Editing an antibody Fv against a halobacterial phosphopantetheine-binding protein

The antibody covers an acidic stretch of short helices and loops on a phosphopantetheine-binding protein from Halobacteria. All structures and binding effects here come from computation, not measurement.

Target: MSTTTESTVDEIVAERLGLAESAFDDETRFEEDVDAESLDLVELAEAVEATVGVHVPDEDLADLETVGEFKAYVAERA

Starting Fv: VH: EVQLVESGGGLVQPGGSLRLSCAASGFTDKIGLESWVRQAPGKGPEWVANIGLSGGSTHYVDSVKGRFTISRDNAKNSLYLQMNSLRAEDTAVYYCARIELEESSFSYWGQGTLVTVSS VL: DIQMTQSPSSLSASVGDRVTVTCRASEFVRNYLNWYQQKPGKAPKVLIYAANTLQSGVPSRFSGSGSGTDFTLTISSLQPEDFATYYCQQSNYLPLTFGQGTKLEIK

Here is the predicted structure of the unmutated complex.
Amino acid sequence: MSTTTESTVDEIVAERLGLAESAFDDETRFEEDVDAESLDLVELAEAVEATVGVHVPDEDLADLETVGEFKAYVAERA
Amino acid sequence: EVQLVESGGGLVQPGGSLRLSCAASGFTDKIGLESWVRQAPGKGPEWVANIGLSGGSTHYVDSVKGRFTISRDNAKNSLYLQMNSLRAEDTAVYYCARIELEESSFSYWGQGTLVTVSS
Amino acid sequence: DIQMTQSPSSLSASVGDRVTVTCRASEFVRNYLNWYQQKPGKAPKVLIYAANTLQSGVPSRFSGSGSGTDFTLTISSLQPEDFATYYCQQSNYLPLTFGQGTKLEIK
């Protein structure tokens, strides 16, 4: 079940990583499945903060391996 | 030089099972979604399933959910489609294809393997 | 599911003609719209991706336009080898869906 916050994060992920929304789901791994690197993830976190108002510290970001984990992190703090 | 080669098609009775294989070669550093697309006689293509490189992200068209399973073996550069509880409407040429994430298109296709489901 | 409706379903034209095929998505698909050519007995071959980007190796007489829900494939000067069926396909949302096809016959 997707929330409005989770849908917004999906749009940001798609835009920042240059992916169609059909190309990923909650099980998609940033590095292995879409070749996202740490700079890509930092920029993603910055875009989320600007749009949703949730700060994702670099330390926490390093532990978020899937799109679903990232979305849950953001949704819990929105 | 990318090649995709399907195998495992054939004639099967309704309710039966088949396992399709796709051998991939020539891919170096590209990340994409390995996919099965089918085409029934006289019809357009229909996307069936795709799977990410990690193997954890899978998607299926509704008509095959619970009956078909996509999987991959990265050590063998192979993609599989396990098809159970086959129905007449599953009759089609099955293509192995790859979605290039950058293009978001089916940029590579195999030659296809025919699956016929009939009494 | 996003329905992709192509028009016309079939078309006859002469070598040298300008040919236009349209594709309408039932929902907004941004620019995630692809065009494929398929000849009998062969797998489809991508011609255009991202609505208007020509795939490497595809002749420049093929072009695509549109965004959102309305898209067009144009062949500027039809050649004998262009006899085929053409499909549009959206990649924005699952399930990925193809149009029903446009069969192009050369007079």

VL lies along the target's Leu19 to Ser22, while VH covers Ala23 to Asp35 and also reaches Leu19. Numbering is sequential along each chain. Antibody residues carry VH or VL, and unlabelled residues are the target's. Each round edits the baseline, the best design so far.

Round 1 changes VH leucine 33 to phenylalanine, VL asparagine 92 to phenylalanine and VL tyrosine 93 to histidine. The old residues, in order, rest on Ala23, pair backbones with Ser22 and lie against Glu21. As long as these edits are included, the binder is predicted to fall far short of the baseline. No reliable pose emerges, so the cause stays open.

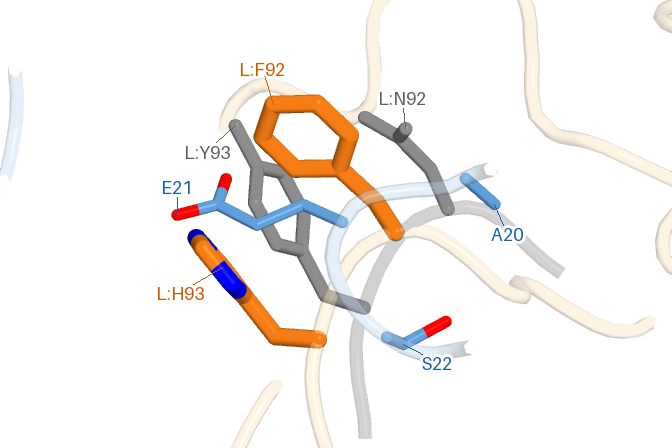
VL asparagine 92 to phenylalanine and tyrosine 93 to histidine near Ala20, Glu21 and Ser22, with old side chains gray, new ones orange and the target blue. Only one of the repeated predictions is pictured each time, with dashes for its possible hydrogen bonds; the description keeps to bonds found in a majority of the models.

Round 2 changes VH isoleucine 31 to lysine, VH leucine 33 to tyrosine and VL tyrosine 32 to phenylalanine. The isoleucine touches Val34 and Asp35, the leucine Ala23, and the tyrosine Ala20 and the Leu19 backbone. With these in place, predicted binding rises, and all three carry forward. VH Lys31 bonds to the Glu32 backbone and salt-bridges Asp35, VH Tyr33 covers Ala23, and VL Phe32 covers Leu19 and Ala20. VL Arg30 takes over hydrogen bonding to Leu19. Charge pairing plausibly helps, though no edit is isolated.

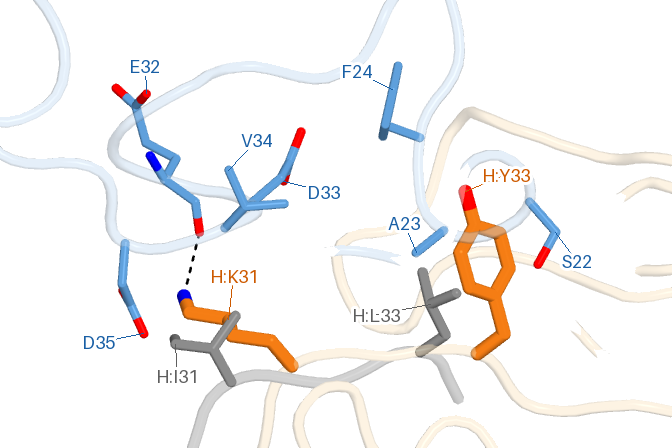
VH isoleucine 31 to lysine and leucine 33 to tyrosine near Ala23, Glu32 and Asp35.

Round 3 changes VL leucine 94, which sits against Ser22 in CDR-L3, to proline. The variant's computed affinity is much lower than the baseline's. Proline still touches Ser22, but VL Asn92 loses a hydrogen bond to the Glu21 backbone, suggesting that the rigid ring distorts the loop.

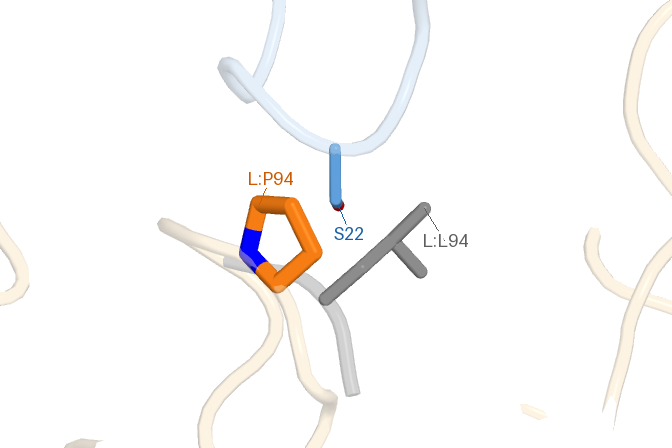
VL leucine 94 to proline beside Ser22.

Round 4 changes VL arginine 30, a CDR-L1 residue bonded to the Leu19 backbone, to proline. In the modelled complex, this sharply reduces affinity. Proline makes no lasting contact, and VL Tyr93 leaves Glu21. Losing a hydrogen-bond donor and a positive charge beside an acidic surface probably matters.

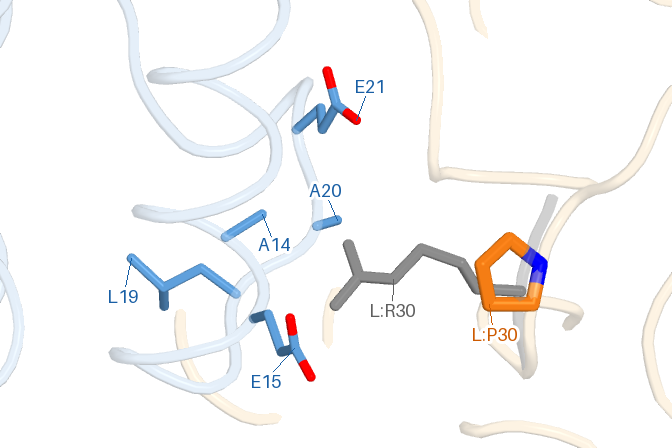
VL arginine 30 to proline near Glu15, Leu19 and Glu21.

Round 5 changes VH glycine 52, which has no steady contact from CDR-H2, to arginine. Against the baseline, the prediction is better, and the edit is kept. Arginine hydrogen bonds to Thr28 and the Ala23 backbone and lies against Thr28 and Asp33. VH Tyr33 also gains a bond to the Ala23 backbone. The long, positive side chain apparently fills unused space among acidic residues.

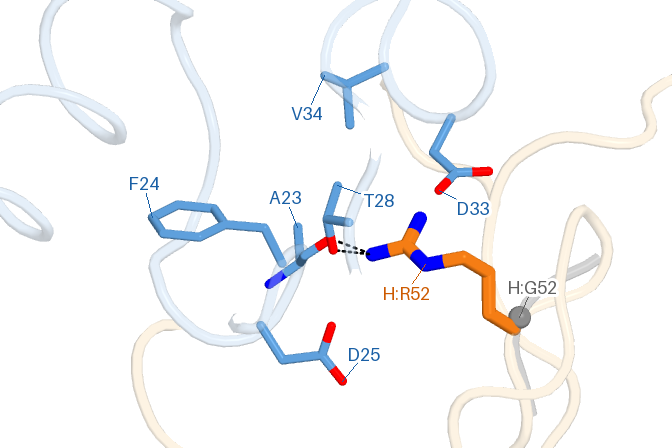
VH glycine 52 to arginine among Ala23, Asp25, Thr28 and Asp33.

Round 6 changes VH serine 104 to arginine, VL serine 91 to arginine and VL asparagine 92 to proline. The VH serine grazes Ala20, while the VL pair bond through their backbones to Ser22, the asparagine also to Glu21. The computed verdict is strongly unfavorable, with no dependable pose. Proline lacks a backbone NH and arginines need room, but these effects cannot be separated here.

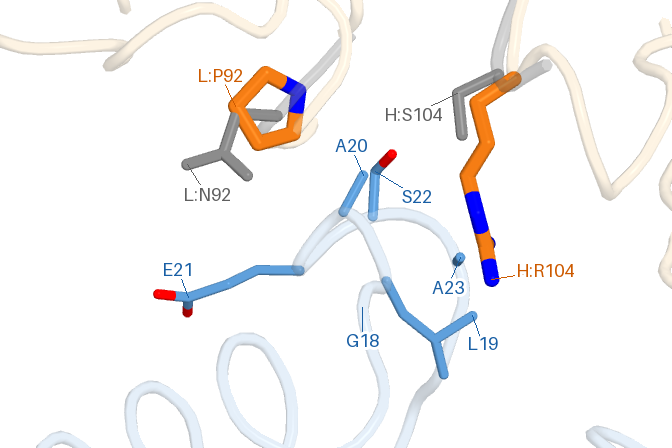
VL asparagine 92 to proline and VH serine 104 to arginine, overlaid on the earlier pose near Gly18 to Ala23.

Round 7 changes VH serine 54 to arginine, VH serine 104 to glycine and VL phenylalanine 32 to leucine. The originals, respectively, bond to Arg29 and Asp33, brush Ala20, and cover Leu19 and Ala20. This combination is expected to underperform the baseline badly. VH Arg54 salt-bridges Asp35 and bonds to the Glu32 backbone, which VH Lys31 releases. The glycine loses touch, and the leucine reaches only Ala20. Competition between positive side chains and thinner packing may both contribute.

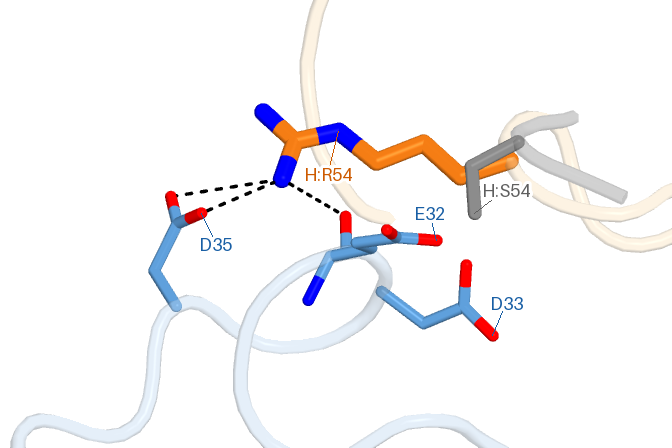
VH serine 54 to arginine near Glu32, Asp33 and Asp35.

Round 8 changes VH arginine 52 to histidine, VL serine 91 to threonine and VL tyrosine 93 to serine. These positions engage Ala23, Thr28 and Asp33; Ser22; and Glu21, respectively. With the edits in place, modelled binding falls steeply. Histidine retains only Asp33, threonine keeps the backbone bond to Ser22, and the new serine merely skims Ser22. Shortening two contacting side chains likely costs much of the fit.

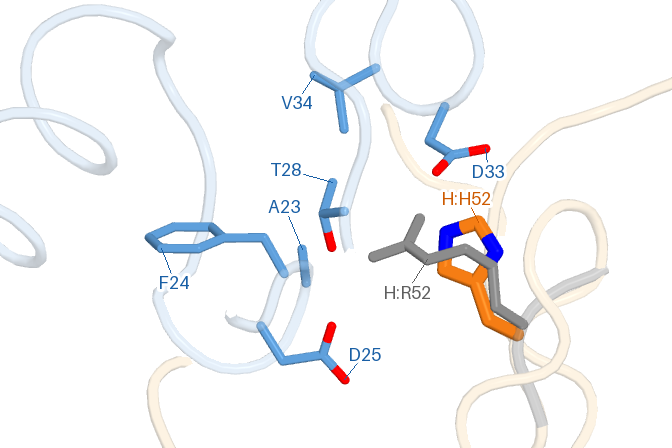
VH arginine 52 to histidine near Ala23, Thr28 and Asp33.

Round 9 changes VH tyrosine 33 to tryptophan, VH serine 57 to arginine and VL serine 91 to valine. The originals hydrogen bond to Ala23, Asp25 and Ser22, in that order. Predicted affinity is far lower than the baseline's. Valine keeps its backbone bond and the new arginine salt-bridges Asp25, but tryptophan only leans on Ala23. VH Arg52 loses its bond to Ala23, and VH His59 its bond to Asp25. The added bulk may disrupt this network.

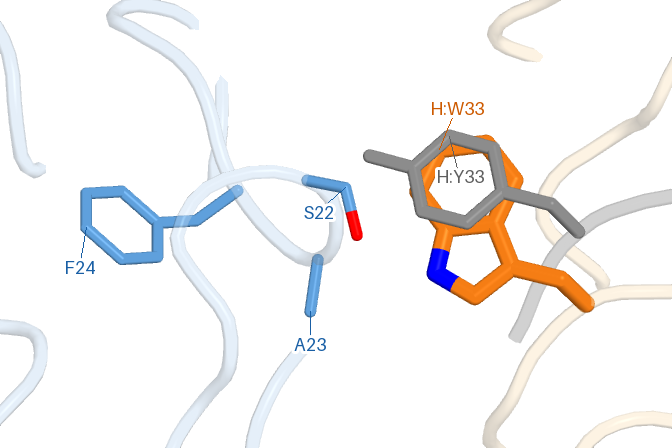
VH tyrosine 33 to tryptophan beside Ser22, Ala23 and Phe24.

Round 10 changes VL leucine 96, just within reach of Ser22, to tyrosine. In the modelled complex, the edit is roughly neutral for affinity, and it is not kept. Tyrosine settles against Ser22 and VL Arg30 gains a salt bridge to Glu15; the contacts do not explain why no benefit follows.

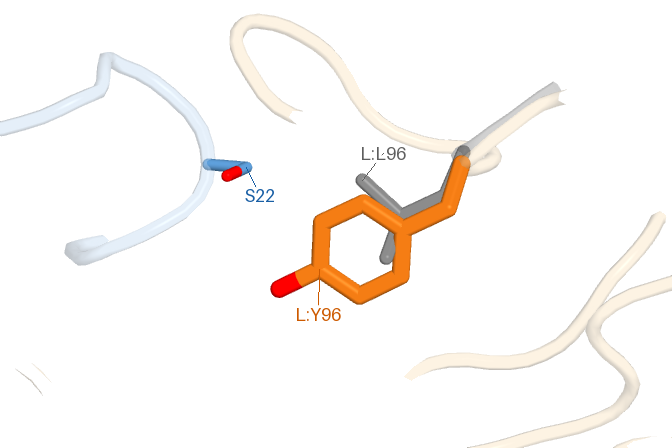
VL leucine 96 to tyrosine beside Ser22.

Round 11 changes VL phenylalanine 32, lying over Leu19 and Ala20, to methionine. The prediction comes out worse than the baseline. Methionine holds only Ala20, and VH Arg52 trades its Ala23 bond for salt bridges to Asp25 and Asp33. A flat ring probably covers this nonpolar patch better than a flexible chain.

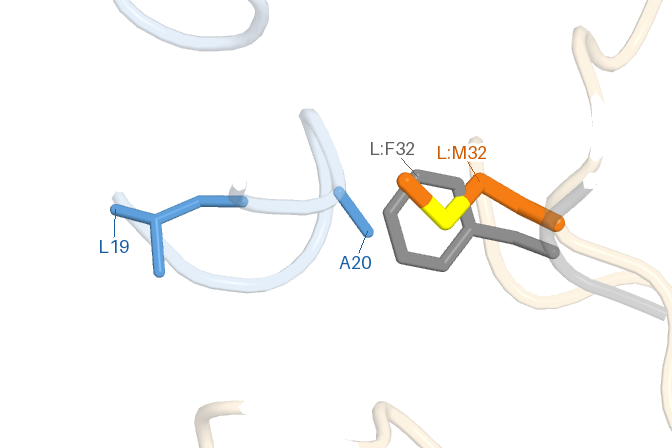
VL phenylalanine 32 to methionine beside Leu19 and Ala20.

Round 12 changes VH arginine 52 to leucine, VH serine 54 to arginine and VL leucine 94 to phenylalanine. The VH pair bond to Ala23, Thr28, Arg29 and Asp33, and the VL leucine touches Ser22. The predicted verdict is heavily unfavorable. VH Leu52 only rests on Asp25, VH Arg54 engages Glu32 and Asp33, and phenylalanine stays on Ser22. Moving the positive charge along the loop seemingly cannot replace the lost hydrogen bonds, though the edits are confounded.

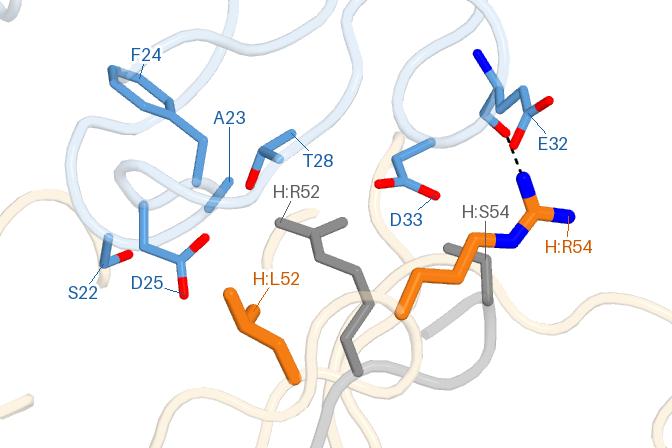
VH arginine 52 to leucine and serine 54 to arginine near Asp25, Glu32 and Asp33.

Round 13 revisits VL leucine 94 to proline, at the Ser22 contact, now with VH Arg52 present. The binder is predicted to trail the baseline by a wide margin. Proline keeps the contact, but VH Tyr33 and VH Arg52 lose their bonds to Ala23, and VH Lys31 its bond to Glu32. A stiffened loop may shift the whole Fv.

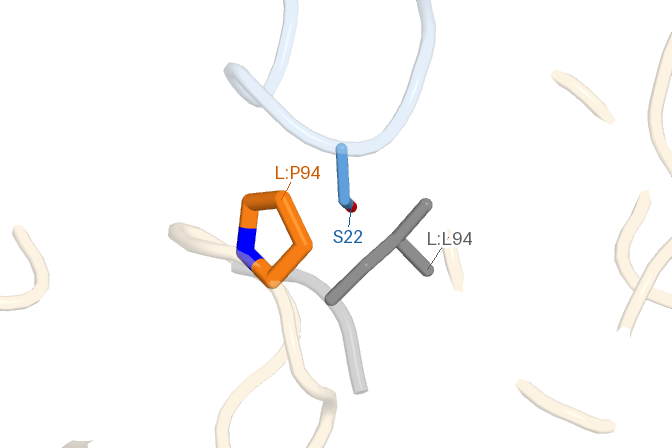
VL leucine 94 to proline next to Ser22.

Round 14 changes VL phenylalanine 32, the cover for Leu19 and Ala20, to arginine. With it in place, computed binding falls. Arginine touches both and bonds to the Gly18 backbone, while VH Arg52 loses its Ala23 bond. As with methionine, a flexible chain seems a poor substitute for the ring.

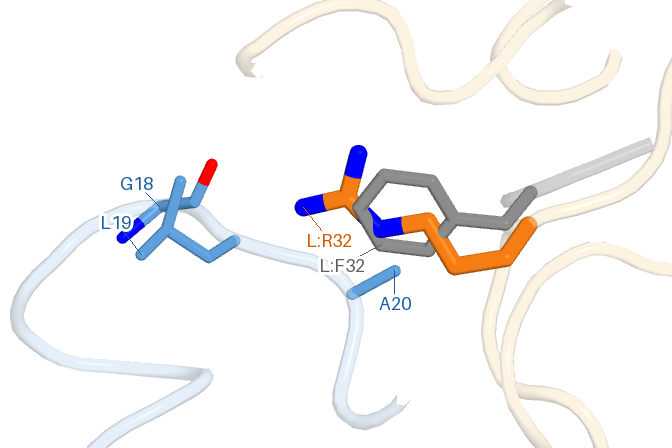
VL phenylalanine 32 to arginine near Gly18, Leu19 and Ala20.

Round 15 changes VH serine 54 to glutamate, VL tyrosine 93 to isoleucine and VL leucine 94 to methionine. The serine bonds to Arg29 and Asp33, and the VL pair touch Glu21 and Ser22. The variant's expected affinity is lower than the baseline's. Both VL contacts survive, but glutamate loses the serine's bonds and sits close to Asp33, making repulsion a plausible contributor.

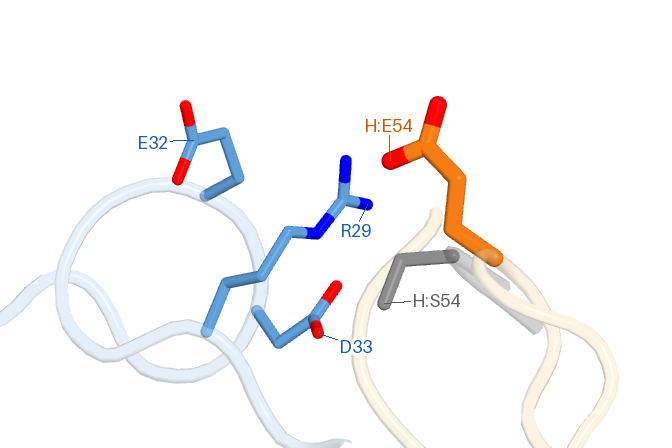
VH serine 54 to glutamate near Arg29, Glu32 and Asp33.

Round 16 changes only VL tyrosine 93, which lies against Glu21, to serine. In the modelled complex, this reduces affinity. Serine leaves Glu21 and hardly reaches Ser22, while VL Asn92 and VH Tyr33 each lose a hydrogen bond. The large side chain probably steadies its neighbors.

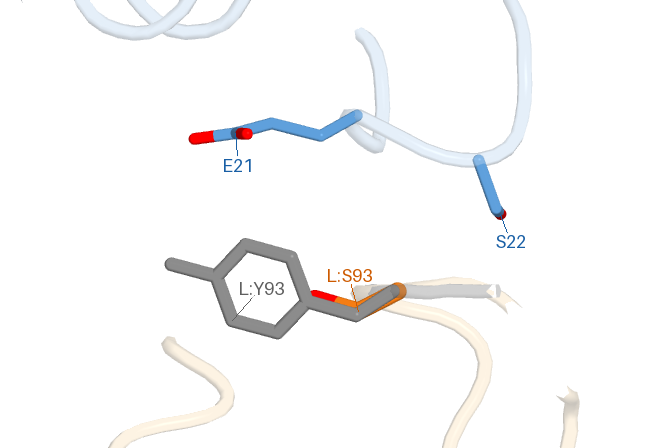
VL tyrosine 93 to serine near Glu21 and Ser22.

Round 17 changes only VL serine 91, whose backbone bonds to Ser22, to arginine. The prediction is far worse than the baseline, and no convincing pose is found. Threonine and valine preserved that bond, so arginine is probably too long for the space.

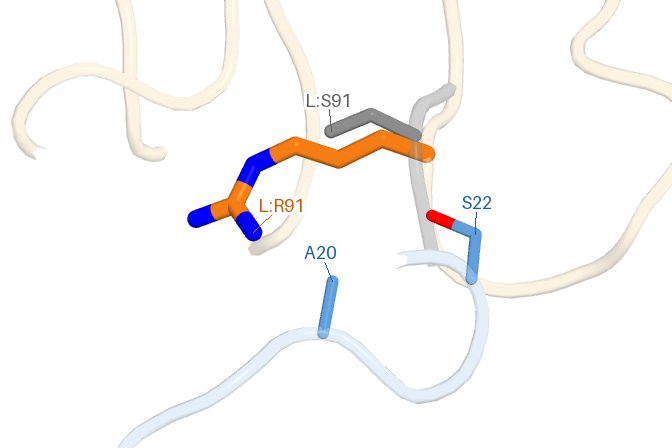
VL serine 91 to arginine, overlaid on the earlier pose near Ala20 and Ser22.

Round 18 changes VH serine 57, hydrogen bonded to Asp25, to threonine. The computed verdict is unfavorable. Threonine presses on Asp25 and bonds to Glu27 instead. VH Arg52 turns toward those acids, and both it and VH Tyr33 lose their bonds to Ala23. Even an extra methyl group appears to unsettle this region.

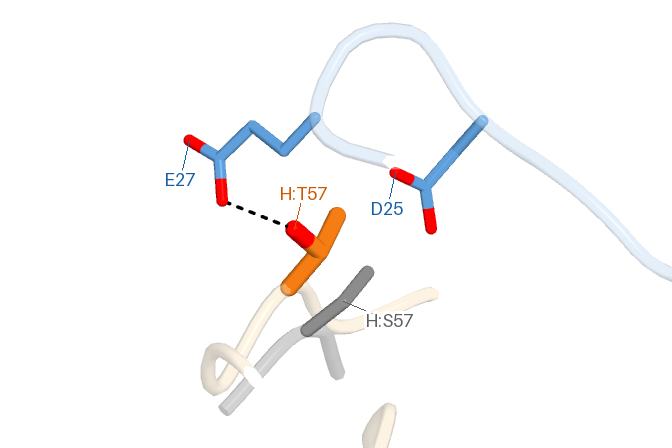
VH serine 57 to threonine beside Asp25 and Glu27.

The best design is the one from round 5, carrying VH Lys31, VH Tyr33, VH Arg52 and VL Phe32. It is predicted to bind far better than the start, with a confidently modelled interface.

Final Fv: VH: EVQLVESGGGLVQPGGSLRLSCAASGFTDKKGYESWVRQAPGKGPEWVANIRLSGGSTHYVDSVKGRFTISRDNAKNSLYLQMNSLRAEDTAVYYCARIELEESSFSYWGQGTLVTVSS VL: DIQMTQSPSSLSASVGDRVTVTCRASEFVRNFLNWYQQKPGKAPKVLIYAANTLQSGVPSRFSGSGSGTDFTLTISSLQPEDFATYYCQQSNYLPLTFGQGTKLEIK

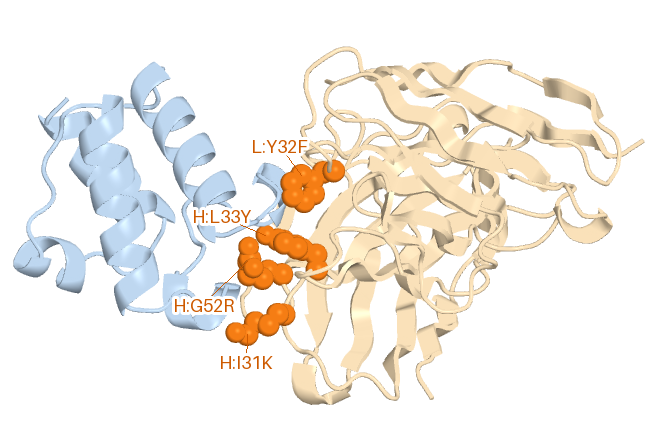
The final complex, with the target pale blue, the binder pale orange and side chains that differ from the start as orange spheres.

Over the acidic part of this target, the predictions favor well-placed hydrogen-bond donors. The clearest is VH Arg52, reaching Ala23 and Thr28. VH Lys31 at Asp35 and VH Tyr33 at Ala23 accompany it, though neither was tested alone. Small serines suit VH 54 and 57, facing Asp33 and Asp25, with VH His59 also holding Asp25. At the nonpolar patch, they favor an aromatic VL 32 over Leu19 and Ala20, flanked by VL Arg30 and VH Leu101. Along Glu21 and Ser22, they favor intact backbone bonds from a small VL Ser91 and from VL Asn92, supported by a large VL Tyr93 and by VL Leu94.

The predictions argue against proline at VL 30 or 94, arginine at VL 91, flexible chains at VL 32 and, less certainly, an acid facing Asp33. Extra salt bridges are no guarantee of better predicted binding, especially when they come at the expense of hydrogen bonds to the Ala23 backbone.